# Editing an antibody against a RelE family toxin

A methionine at the very tip of the target's chain marked this binding site, lying against the antibody's light chain with a strand and a helical surface beside it. The target was a RelE family toxin from a type II toxin-antitoxin system of Abiotrophia, and the binder was an antibody Fv. All structures and binding effects here are model predictions, and experiments might show something different.

Target sequence: MRQIQYSKDAFKFLKKQSKQDSARIISAIERKLPDEDDGPLIGHPPFRKLRVGNFRVIYVNNDVIEIVNIGNRGEIYRRIP

Starting antibody: VH: EVQLVESGGGLVQPKGSLKLSCAASGFNFDGNAMNWVRQAPGKGLEWVARIIGGEPDAVTYYADSVKDRFTISRDDSQSMLYLQMNNLKTEDTAMYYCVRSQFDYWGQGTSVTVSS VL: DIQMTQSPASLSASVGETVTITCRASGNIENALAWFQQKQGKSPQLLVYNANRLEDGVPSRFSGSGSGTQYSLKINSLQPEDFGSYYCQHNAASGTTFGGGTKLEIK

The two are predicted to dock like this:
């Protein structure tokens, strides 16, 4: 099984959400990544995305699954390092 | 070479307190969510608590059976996971396992006995 | 909240037999199900995750299947090292639920 690692920015975003929304995002990450993602983040290799309702997860598929950032779908490009 | 080593178990009286520790090594601890799972003697597995992130941004979840009595915490600088157990009951008697978020690595456990 | 019902509670079998352990969820868990093996006096070990994905290093005689609310672990051609306890698990970030367990004993 591939290890999942969260960035500090990802944890900060999760803390701002309700516990229910945080759980929904985390459960989707753990169940779906990397096999059931929503493809590459266009124009931003090597980043890939996962949609969770109105949330977007940006990650890199390396030896570990690195969760780089999480945001609302209208904001996600401003949250790319 | 992932290692999770629990400590701090022992014999404690009902309504007492105990703090468990888990030393982690061989992986990026501060990027991982962590869990405690327990097993009463001769019984099945019961998830206890989960921590995601570190202070001040930690998100925590608890089983109903331990909510408001147990507190999960971590020290990322020392790669340590903790479980503060307060107002202990005899039904809290179990082997307590430190487990990383994907449940792919479990510690050897530390034994807690709550008995008068 | 999701409840997990695992059956049978105990099972006797001989080396070389094929056995199946089942797990039923109280609601659709969308393949968020894992299987664990626990040998006497040892920590649990992950066998299968996401219902049908075999963990690295687990022998191919183990397989998981199912969807929705019904899931199974199959062990083909039992070996002496396969005897022990087995648990299913529904994992959600807000909480994790284990099945009651199945003790697999040598006949």
């Amino acid at each position: 099984m591939r290890q999942i690692q969260y960035s500090k920015d990802a944890f900060k975003f999760l803390k701002k959400q309700s516990k229910q929304d945080s759980a929904r995002i985390i459960s989707a990450i753990e169940r779906k990544l990397p096999d059931e993602d929503d493809g590459p983040l266009i124009g931003h290799p090597p980043f890939r995305k996962l949609r969770v309702g109105n949330f977007r997860v940006i990650y890199v598929n390396n030896d570990v699954i690195e969760i780089v950032n999480i945001g609302n779908r209208g904001e996600i490009y401003r949250r790319i390092p | 070479e992932v290692q999770l080593v629990e400590s701090g178990g022992g014999l404690v009286q009902p309504k007492g307190s105990l703090k468990l520790s888990c030393a982690a090594s061989g992986f990026n601890f501060d990027g991982n969510a962590m869990n405690w799972v327990r097993q009463a003697p001769g019984k099945g597995l019961e998830w206890v608590a989960r921590i995601i992130g570190g202070e001040p941004d930690a998100v925590t979840y608890y089983a109903d059976s331990v909510k408001d009595r147990f507190t999960i915490s971590r020290d990322d600088s020392q790669s340590m996971l903790y479980l503060q157990m307060n107002n202990l009951k005899t039904e809290d008697t179990a082997m307590y396992y430190c487990v990383r978020s994907q449940f792919d690595y479990w510690g050897q456990g530390t034994s807690v006995t709550v008995s008068s | 909240d999701i409840q997990m019902t695992q059956s049978p509670a105990s099972l006797s079998a001989s080396v070389g037999e094929t056995v199946t352990i089942t797990c039923r969820a109280s609601g659709n868990i969308e393949n968020a199900l894992a299987w664990f093996q626990q040998k006497q006096g040892k920590s649990p070990q992950l066998l299968v995750y996401n219902a049908n994905r075999l963990e690295d290093g687990v022998p191919s005689r183990f397989s998981g299947s199912g969807s929705g609310t019904q899931y199974s672990l199959k062990i083909n051609s039992l070996q002496p090292e396969d005897f022990g306890s087995y648990y299913c698990q529904h994992n959600a970030a807000s909480g994790t639920t284990f099945g009651g367990g199945t003790k697999l004993e040598i006949k």

Residues are numbered sequentially along each chain, without an antibody numbering scheme. Each design was compared with the reference, meaning the best design up to that point, beginning with the starting antibody.

## Light-chain A92V

In the light-chain A92V variant, the predicted interaction with the target was preserved. This CDR-L3 alanine only grazed target S27, and the larger valine did the same. Elsewhere, heavy-chain V59 reached target L14, while light-chain E30 and L46 lost their packing against target R31 and M1, respectively. These shifts had no clear net effect, and the reference was kept.

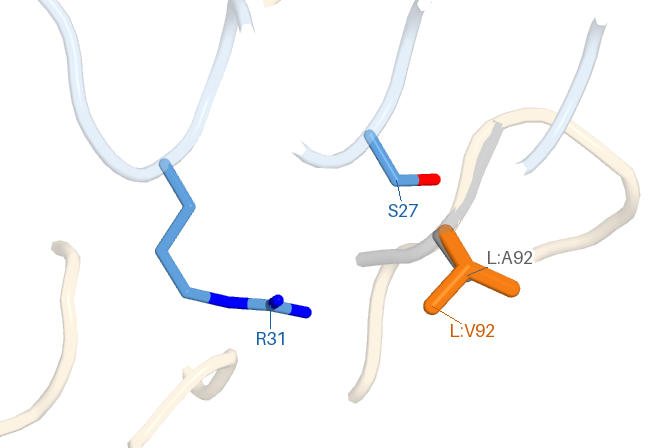
Light-chain A92V near target S27 and R31, with the old side chain in gray, the new one in orange and target residues in blue. Each close-up shows one of several predicted models, with close polar atoms joined by dashes; a bond that most other predictions lack is treated as absent in the text.

## Light-chain A92S

Once light-chain A92S was in the sequence, computed affinity was about the same. Serine offered a hydroxyl group, but it too merely brushed target S27. With neither a greasier nor a more polar residue making a difference, this side chain seemed peripheral. The alanine stayed.

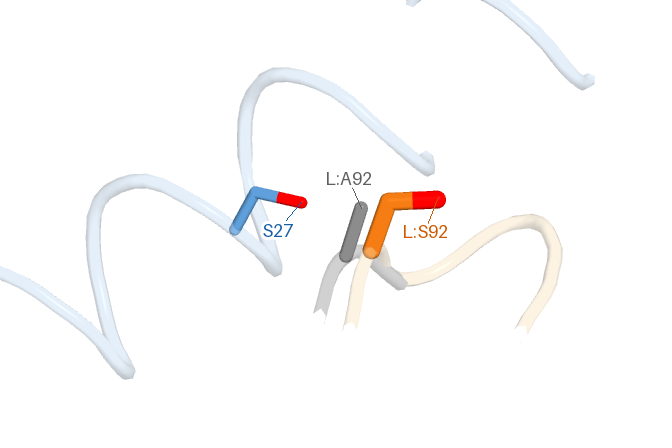
Light-chain A92S beside target S27.

## Heavy-chain G31Y and R100N

The heavy-chain G31Y and R100N variant was predicted to leave the antibody far less able to bind. In the reference, G31 of CDR-H1 formed a backbone-to-backbone hydrogen bond with target Y6, and R100 of CDR-H3 lay against target Q3 and hydrogen-bonded to it. The variant could not be placed reliably on the target. Tyrosine may have crowded the close approach to the strand, or asparagine may have been too short to reach Q3. Their effects could not be separated, and both were dropped.

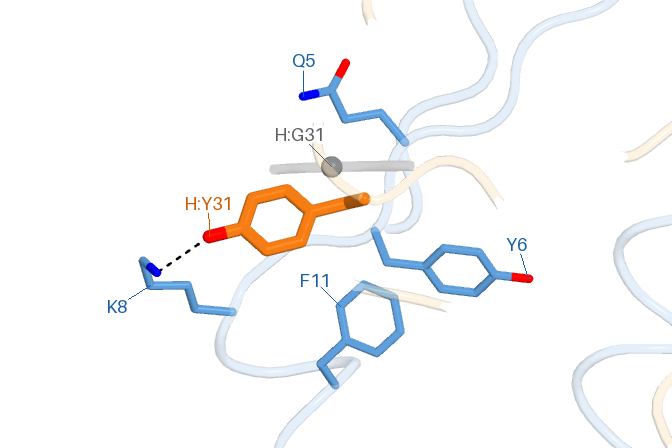
Heavy-chain G31Y with target Q5, Y6, K8 and F11.

## Light-chain Y49I

Light-chain Y49I made the antibody bind much worse in the prediction. This framework tyrosine had rested against target M1, and with isoleucine the binding arrangement became uncertain. Aromatic rings pair well with methionine's flexible, sulfur-containing side chain, and a short, branched residue probably could not supply the same surface. The tyrosine was retained.

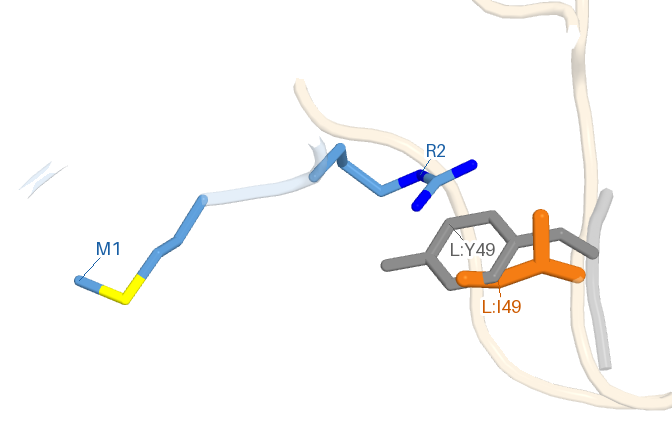
Light-chain Y49I near target M1 and R2.

## Heavy-chain I52K

In the heavy-chain I52K variant, the modelled interaction was greatly weakened. I52 of CDR-H2 had nestled against target F11 and I26, a hydrophobic patch, whereas the lysine variant had no dependable docking position. Burying a charge among nonpolar groups costs it its surrounding water, a likely reason for the loss. The edit was discarded.

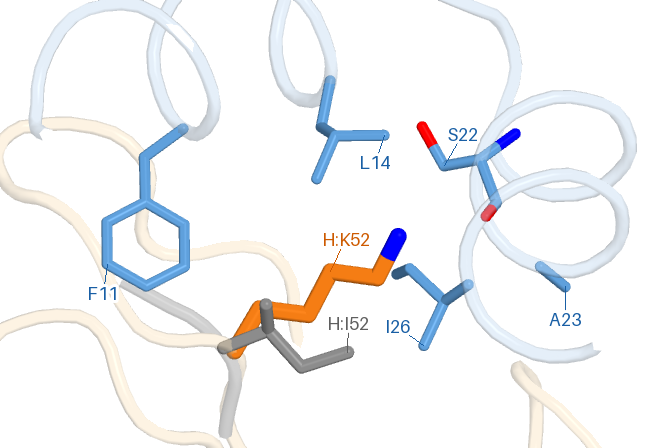
Heavy-chain I52K, with the variant laid onto the earlier design's pose, among target F11, L14, S22, A23 and I26.

## Heavy-chain F27S and light-chain N50G

With heavy-chain F27S and light-chain N50G in the sequence, expected affinity was far lower. F27 of CDR-H1 had no lasting target contact, while N50 of CDR-L2 hydrogen-bonded to the backbone of target R31. No trustworthy complex emerged for the variant. Glycine removed the side chain that made this bond, but a phenylalanine at the base of CDR-H1 often supports the loop from within, so either edit could have been responsible. Neither was kept.

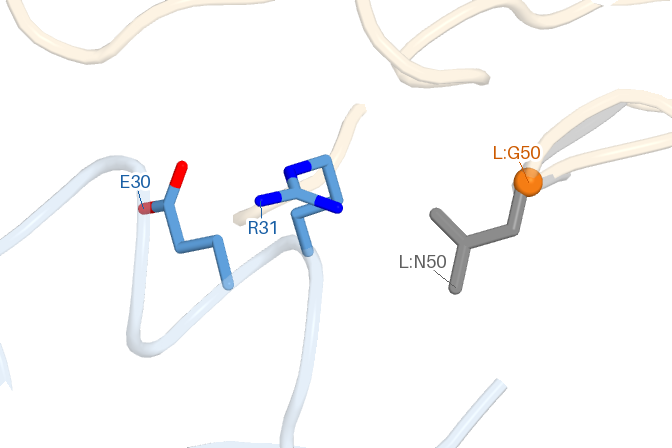
Light-chain N50G near target E30 and R31.

## Heavy-chain R50W

The heavy-chain R50W variant was predicted to be much less able to bind the target. The CDR-H2 arginine had made no persistent target contact. Tryptophan reached target I26, and heavy-chain I52 gained contact with target Y6, but heavy-chain Q102 lost its packing with target I4, as did light-chain E30 with target R31. The bulky ring may have disturbed neighboring loops, although the contacts did not fully explain so large a drop. The reference was unchanged.

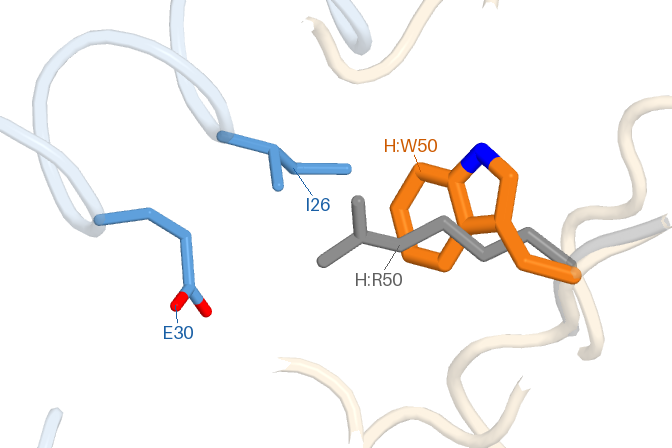
Heavy-chain R50W near target I26 and E30.

## Heavy-chain D57N and light-chain A93L

Together, heavy-chain D57N and light-chain A93L made predicted binding far worse. D57 of CDR-H2 had lain against target K12 and K15. A93 of CDR-L3 had fitted against target A23 and I26, with its backbone hydrogen-bonded to target S27. The variant's placement was too uncertain to interpret. Removing a negative charge beside lysines could have hurt, as could pushing leucine against the helix. Both edits were set aside.

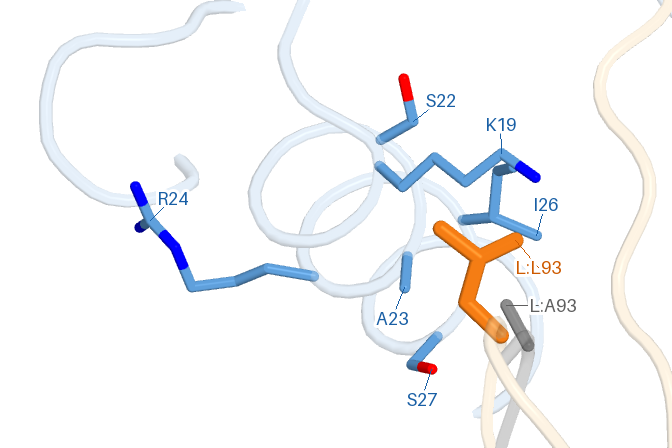
Light-chain A93L, with the variant laid onto the earlier design's pose, near target K19, S22, A23, R24, I26 and S27.

## Heavy-chain R100L and light-chain E30I

In the variant carrying heavy-chain R100L and light-chain E30I, the computed interaction was sharply weakened. Leucine could not reproduce the arginine's hydrogen bond to target Q3, and isoleucine could not replace the CDR-L1 glutamate's salt bridge with target R31. No reliable binding mode was found. Both designs that replaced heavy-chain R100 fared badly, but each carried a second edit, so its own importance remained unproven. The reference stood.

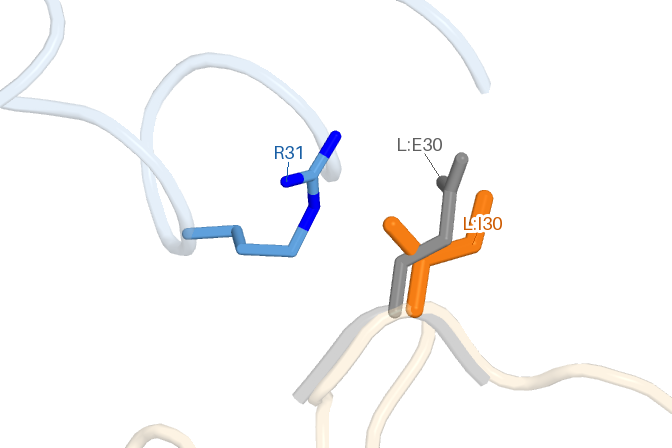
Light-chain E30I beside target R31.

## Light-chain Y49M

Once light-chain Y49M was introduced, predicted affinity was much lower. As with isoleucine, the antibody no longer settled convincingly on the target. Methionine is longer and more adaptable, so the paired results suggested that hydrophobicity alone was insufficient beside target M1. The tyrosine's ring, or perhaps its hydroxyl, appeared to matter, and it was kept.

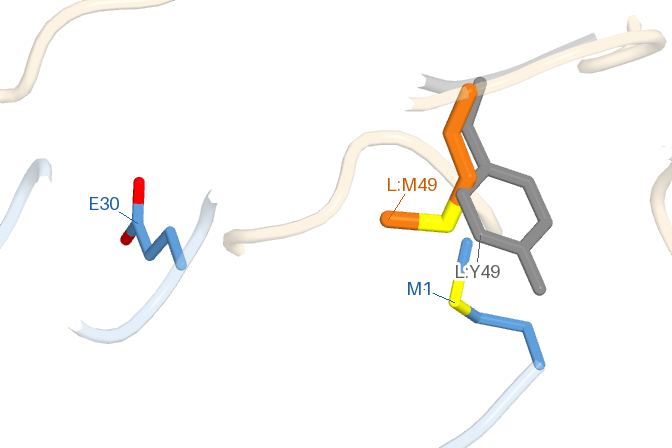
Light-chain Y49M with target M1 and E30.

## Heavy-chain E55G

The heavy-chain E55G variant was expected to leave the antibody about as able to bind as before. Neither glutamate nor glycine at this CDR-H2 position held a steady contact with the target, which probably explained why an entire charged side chain could go unnoticed. The edit was not carried forward.

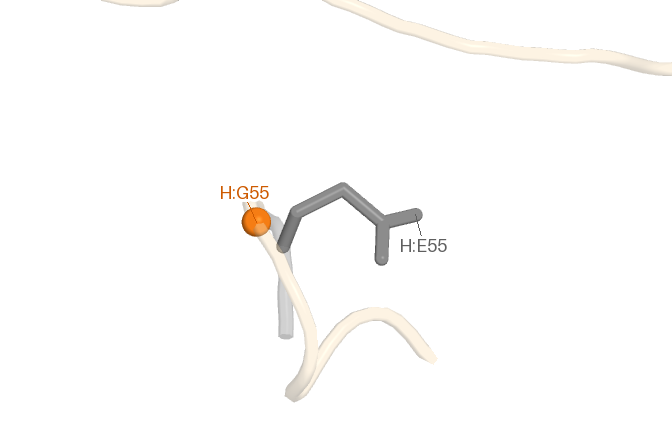
Heavy-chain E55G, with no target residue close enough to be drawn.

## Heavy-chain D57V

Heavy-chain D57V made the antibody bind worse in the model. Aspartate had touched both target K12 and K15, whereas valine kept only K15, and light-chain E30 also lost its packing against target R31. Although the aspartate had formed no salt bridge, its charge may have suited this lysine-rich surface better than a nonpolar group did. It stayed in the reference.

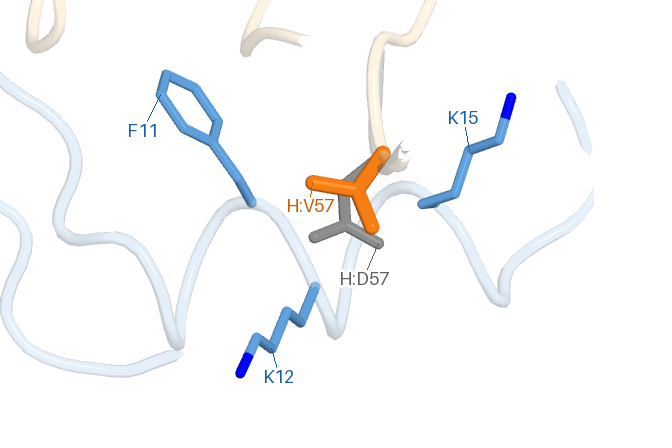
Heavy-chain D57V near target F11, K12 and K15.

## Heavy-chain I52W

In the heavy-chain I52W variant, the predicted interaction was weakened. Tryptophan kept the isoleucine's contacts with target F11 and I26 and extended to Y6 and L14. However, heavy-chain R100 lost its hydrogen bond to target Q3, and light-chain E30 no longer nestled against target R31. The ring was plausibly too large, covering more of the patch while unsettling the fit elsewhere. It was not adopted.

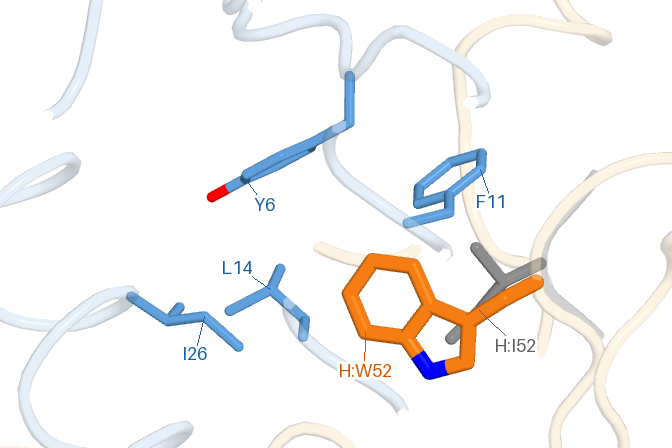
Heavy-chain I52W, with the old binder laid onto the new pose, among target Y6, F11, L14 and I26.

## Light-chain A93Q

With light-chain A93Q in the sequence, modelled affinity was far lower. The alanine had sat close to target A23, I26 and S27, and the glutamine variant yielded no well-defined complex. Glutamine's length may have been hard to accommodate against the helix, in keeping with the earlier design containing leucine here. The edit was rejected.

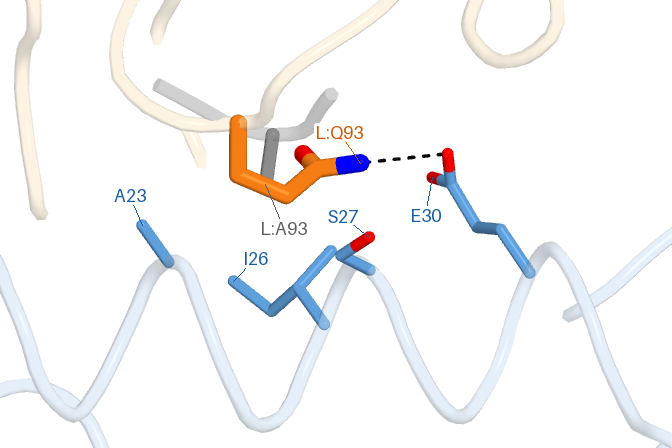
Light-chain A93Q near target A23, I26, S27 and E30.

## Heavy-chain Q102R

The heavy-chain Q102R variant was predicted to leave the antibody better able to bind. The CDR-H3 glutamine had lain against target M1 and I4 and hydrogen-bonded to the backbones of target R2 and I4. Arginine kept that packing and the R2 bond, but exchanged the I4 bond for one to the backbone of target E30. Its longer reach apparently tied the target's N-terminus to the helix.

Elsewhere, heavy-chain D57 traded contact with target K15 for F11, and light-chain L46 and E55 lost packing with target M1. This design became the reference.

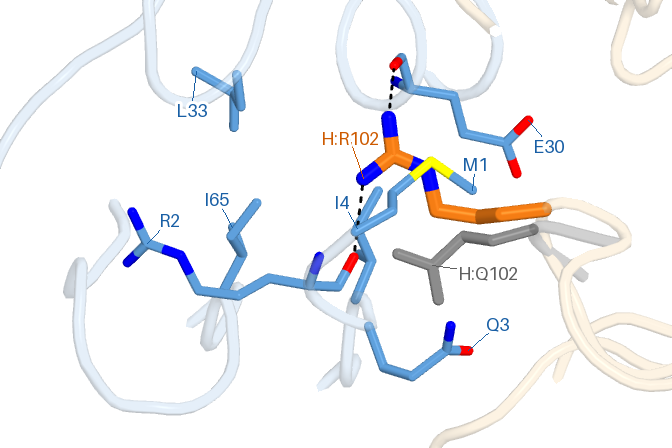
Heavy-chain Q102R among target M1, R2, Q3, I4, E30, L33 and I65.

## Heavy-chain I52L

Added to the new reference, heavy-chain I52L made predicted binding far better. Leucine met the same target residues as isoleucine, F11 and I26, but the surrounding loop's contacts changed. The backbones of heavy-chain G54 and P56 took over from A58 in hydrogen-bonding to target K15, and heavy-chain D57 left target F11 and K12. Heavy-chain R102 also gained packing against target E30.

Leucine has isoleucine's size but branches farther from the backbone. That shape may have let CDR-H2 settle more comfortably, without lysine's charge or tryptophan's bulk. This design became the reference, carrying heavy-chain Q102R with it.

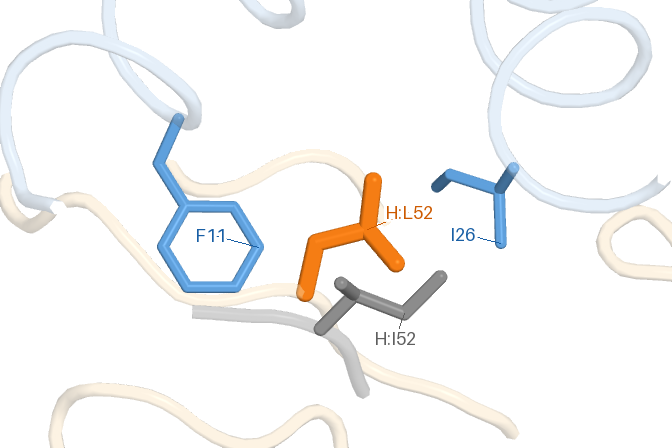
Heavy-chain I52L against target F11 and I26.

## Light-chain R53K and A93N

In the variant adding light-chain R53K and A93N, the computed interaction was strengthened. Lysine in CDR-L2 preserved the arginine's salt bridge with target D35. Asparagine kept the alanine's packing against target A23 and I26 and hydrogen-bonded to both target S27 and E30, while the backbone of light-chain A92 gained a bond to S27.

Asparagine is shorter than glutamine and more polar than leucine, which may have suited this spot, although those residues were tried in the starting antibody. Since the two edits arrived together, neither could be credited alone. Both were kept.

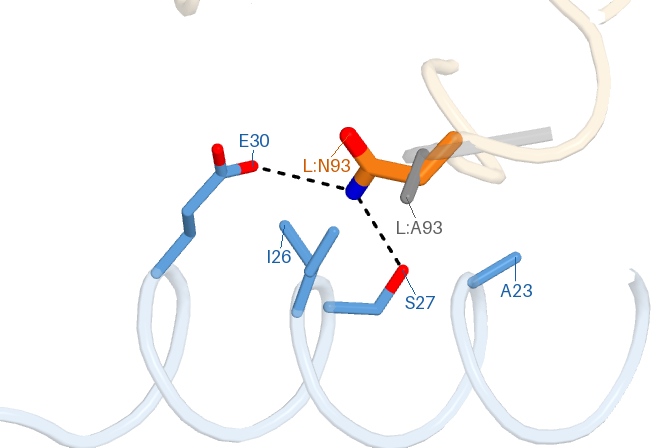
Light-chain A93N with target A23, I26, S27 and E30.

## The resulting antibody

The best design combined heavy-chain I52L and Q102R with light-chain R53K and A93N. It was predicted to bind far better than the starting antibody, and its interface was modelled with confidence.

Final antibody: VH: EVQLVESGGGLVQPKGSLKLSCAASGFNFDGNAMNWVRQAPGKGLEWVARILGGEPDAVTYYADSVKDRFTISRDDSQSMLYLQMNNLKTEDTAMYYCVRSRFDYWGQGTSVTVSS VL: DIQMTQSPASLSASVGETVTITCRASGNIENALAWFQQKQGKSPQLLVYNANKLEDGVPSRFSGSGSGTQYSLKINSLQPEDFGSYYCQHNANSGTTFGGGTKLEIK

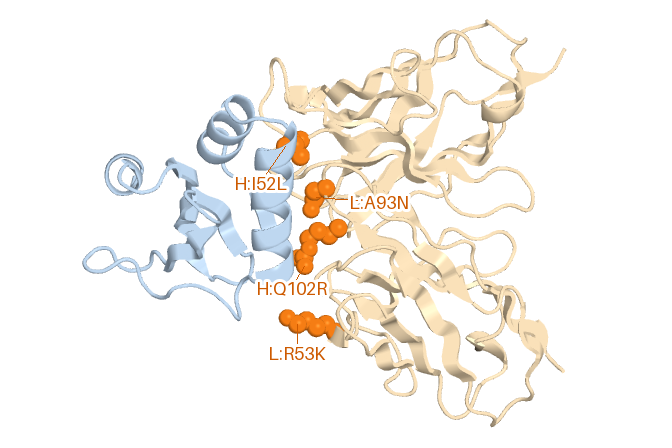
The whole final complex, with the target in pale blue, the antibody in pale orange and side chains that differ from the start as orange spheres.

## What this target wants from a binder

At the target's N-terminus, the predictions favored tyrosine at light-chain 49 against M1, and arginine at heavy-chain 102 spanning the backbones of target R2 and E30. The adjoining strand was held by heavy-chain R100, N28 and G31, bonded to target Q3, Q5 and Y6, respectively, though none was tested alone.

On the helical surface, they favored a medium-sized aliphatic side chain at heavy-chain 52, leucine above all, against target F11 and I26, with the CDR-H2 backbone engaging target K15. The preferred design also had a compact hydrogen-bonding residue at light-chain 93 facing target S27 and E30, and a positive charge at light-chain 53 opposite target D35.

The predictions argued against lysine or tryptophan at heavy-chain 52, tryptophan at heavy-chain 50, valine at heavy-chain 57, glutamine at light-chain 93 and nonaromatic replacements at light-chain 49. Light-chain 92 and heavy-chain 55 tolerated the edits tried. Overall, they favored a close match in shape and well-placed hydrogen bonds over added bulk.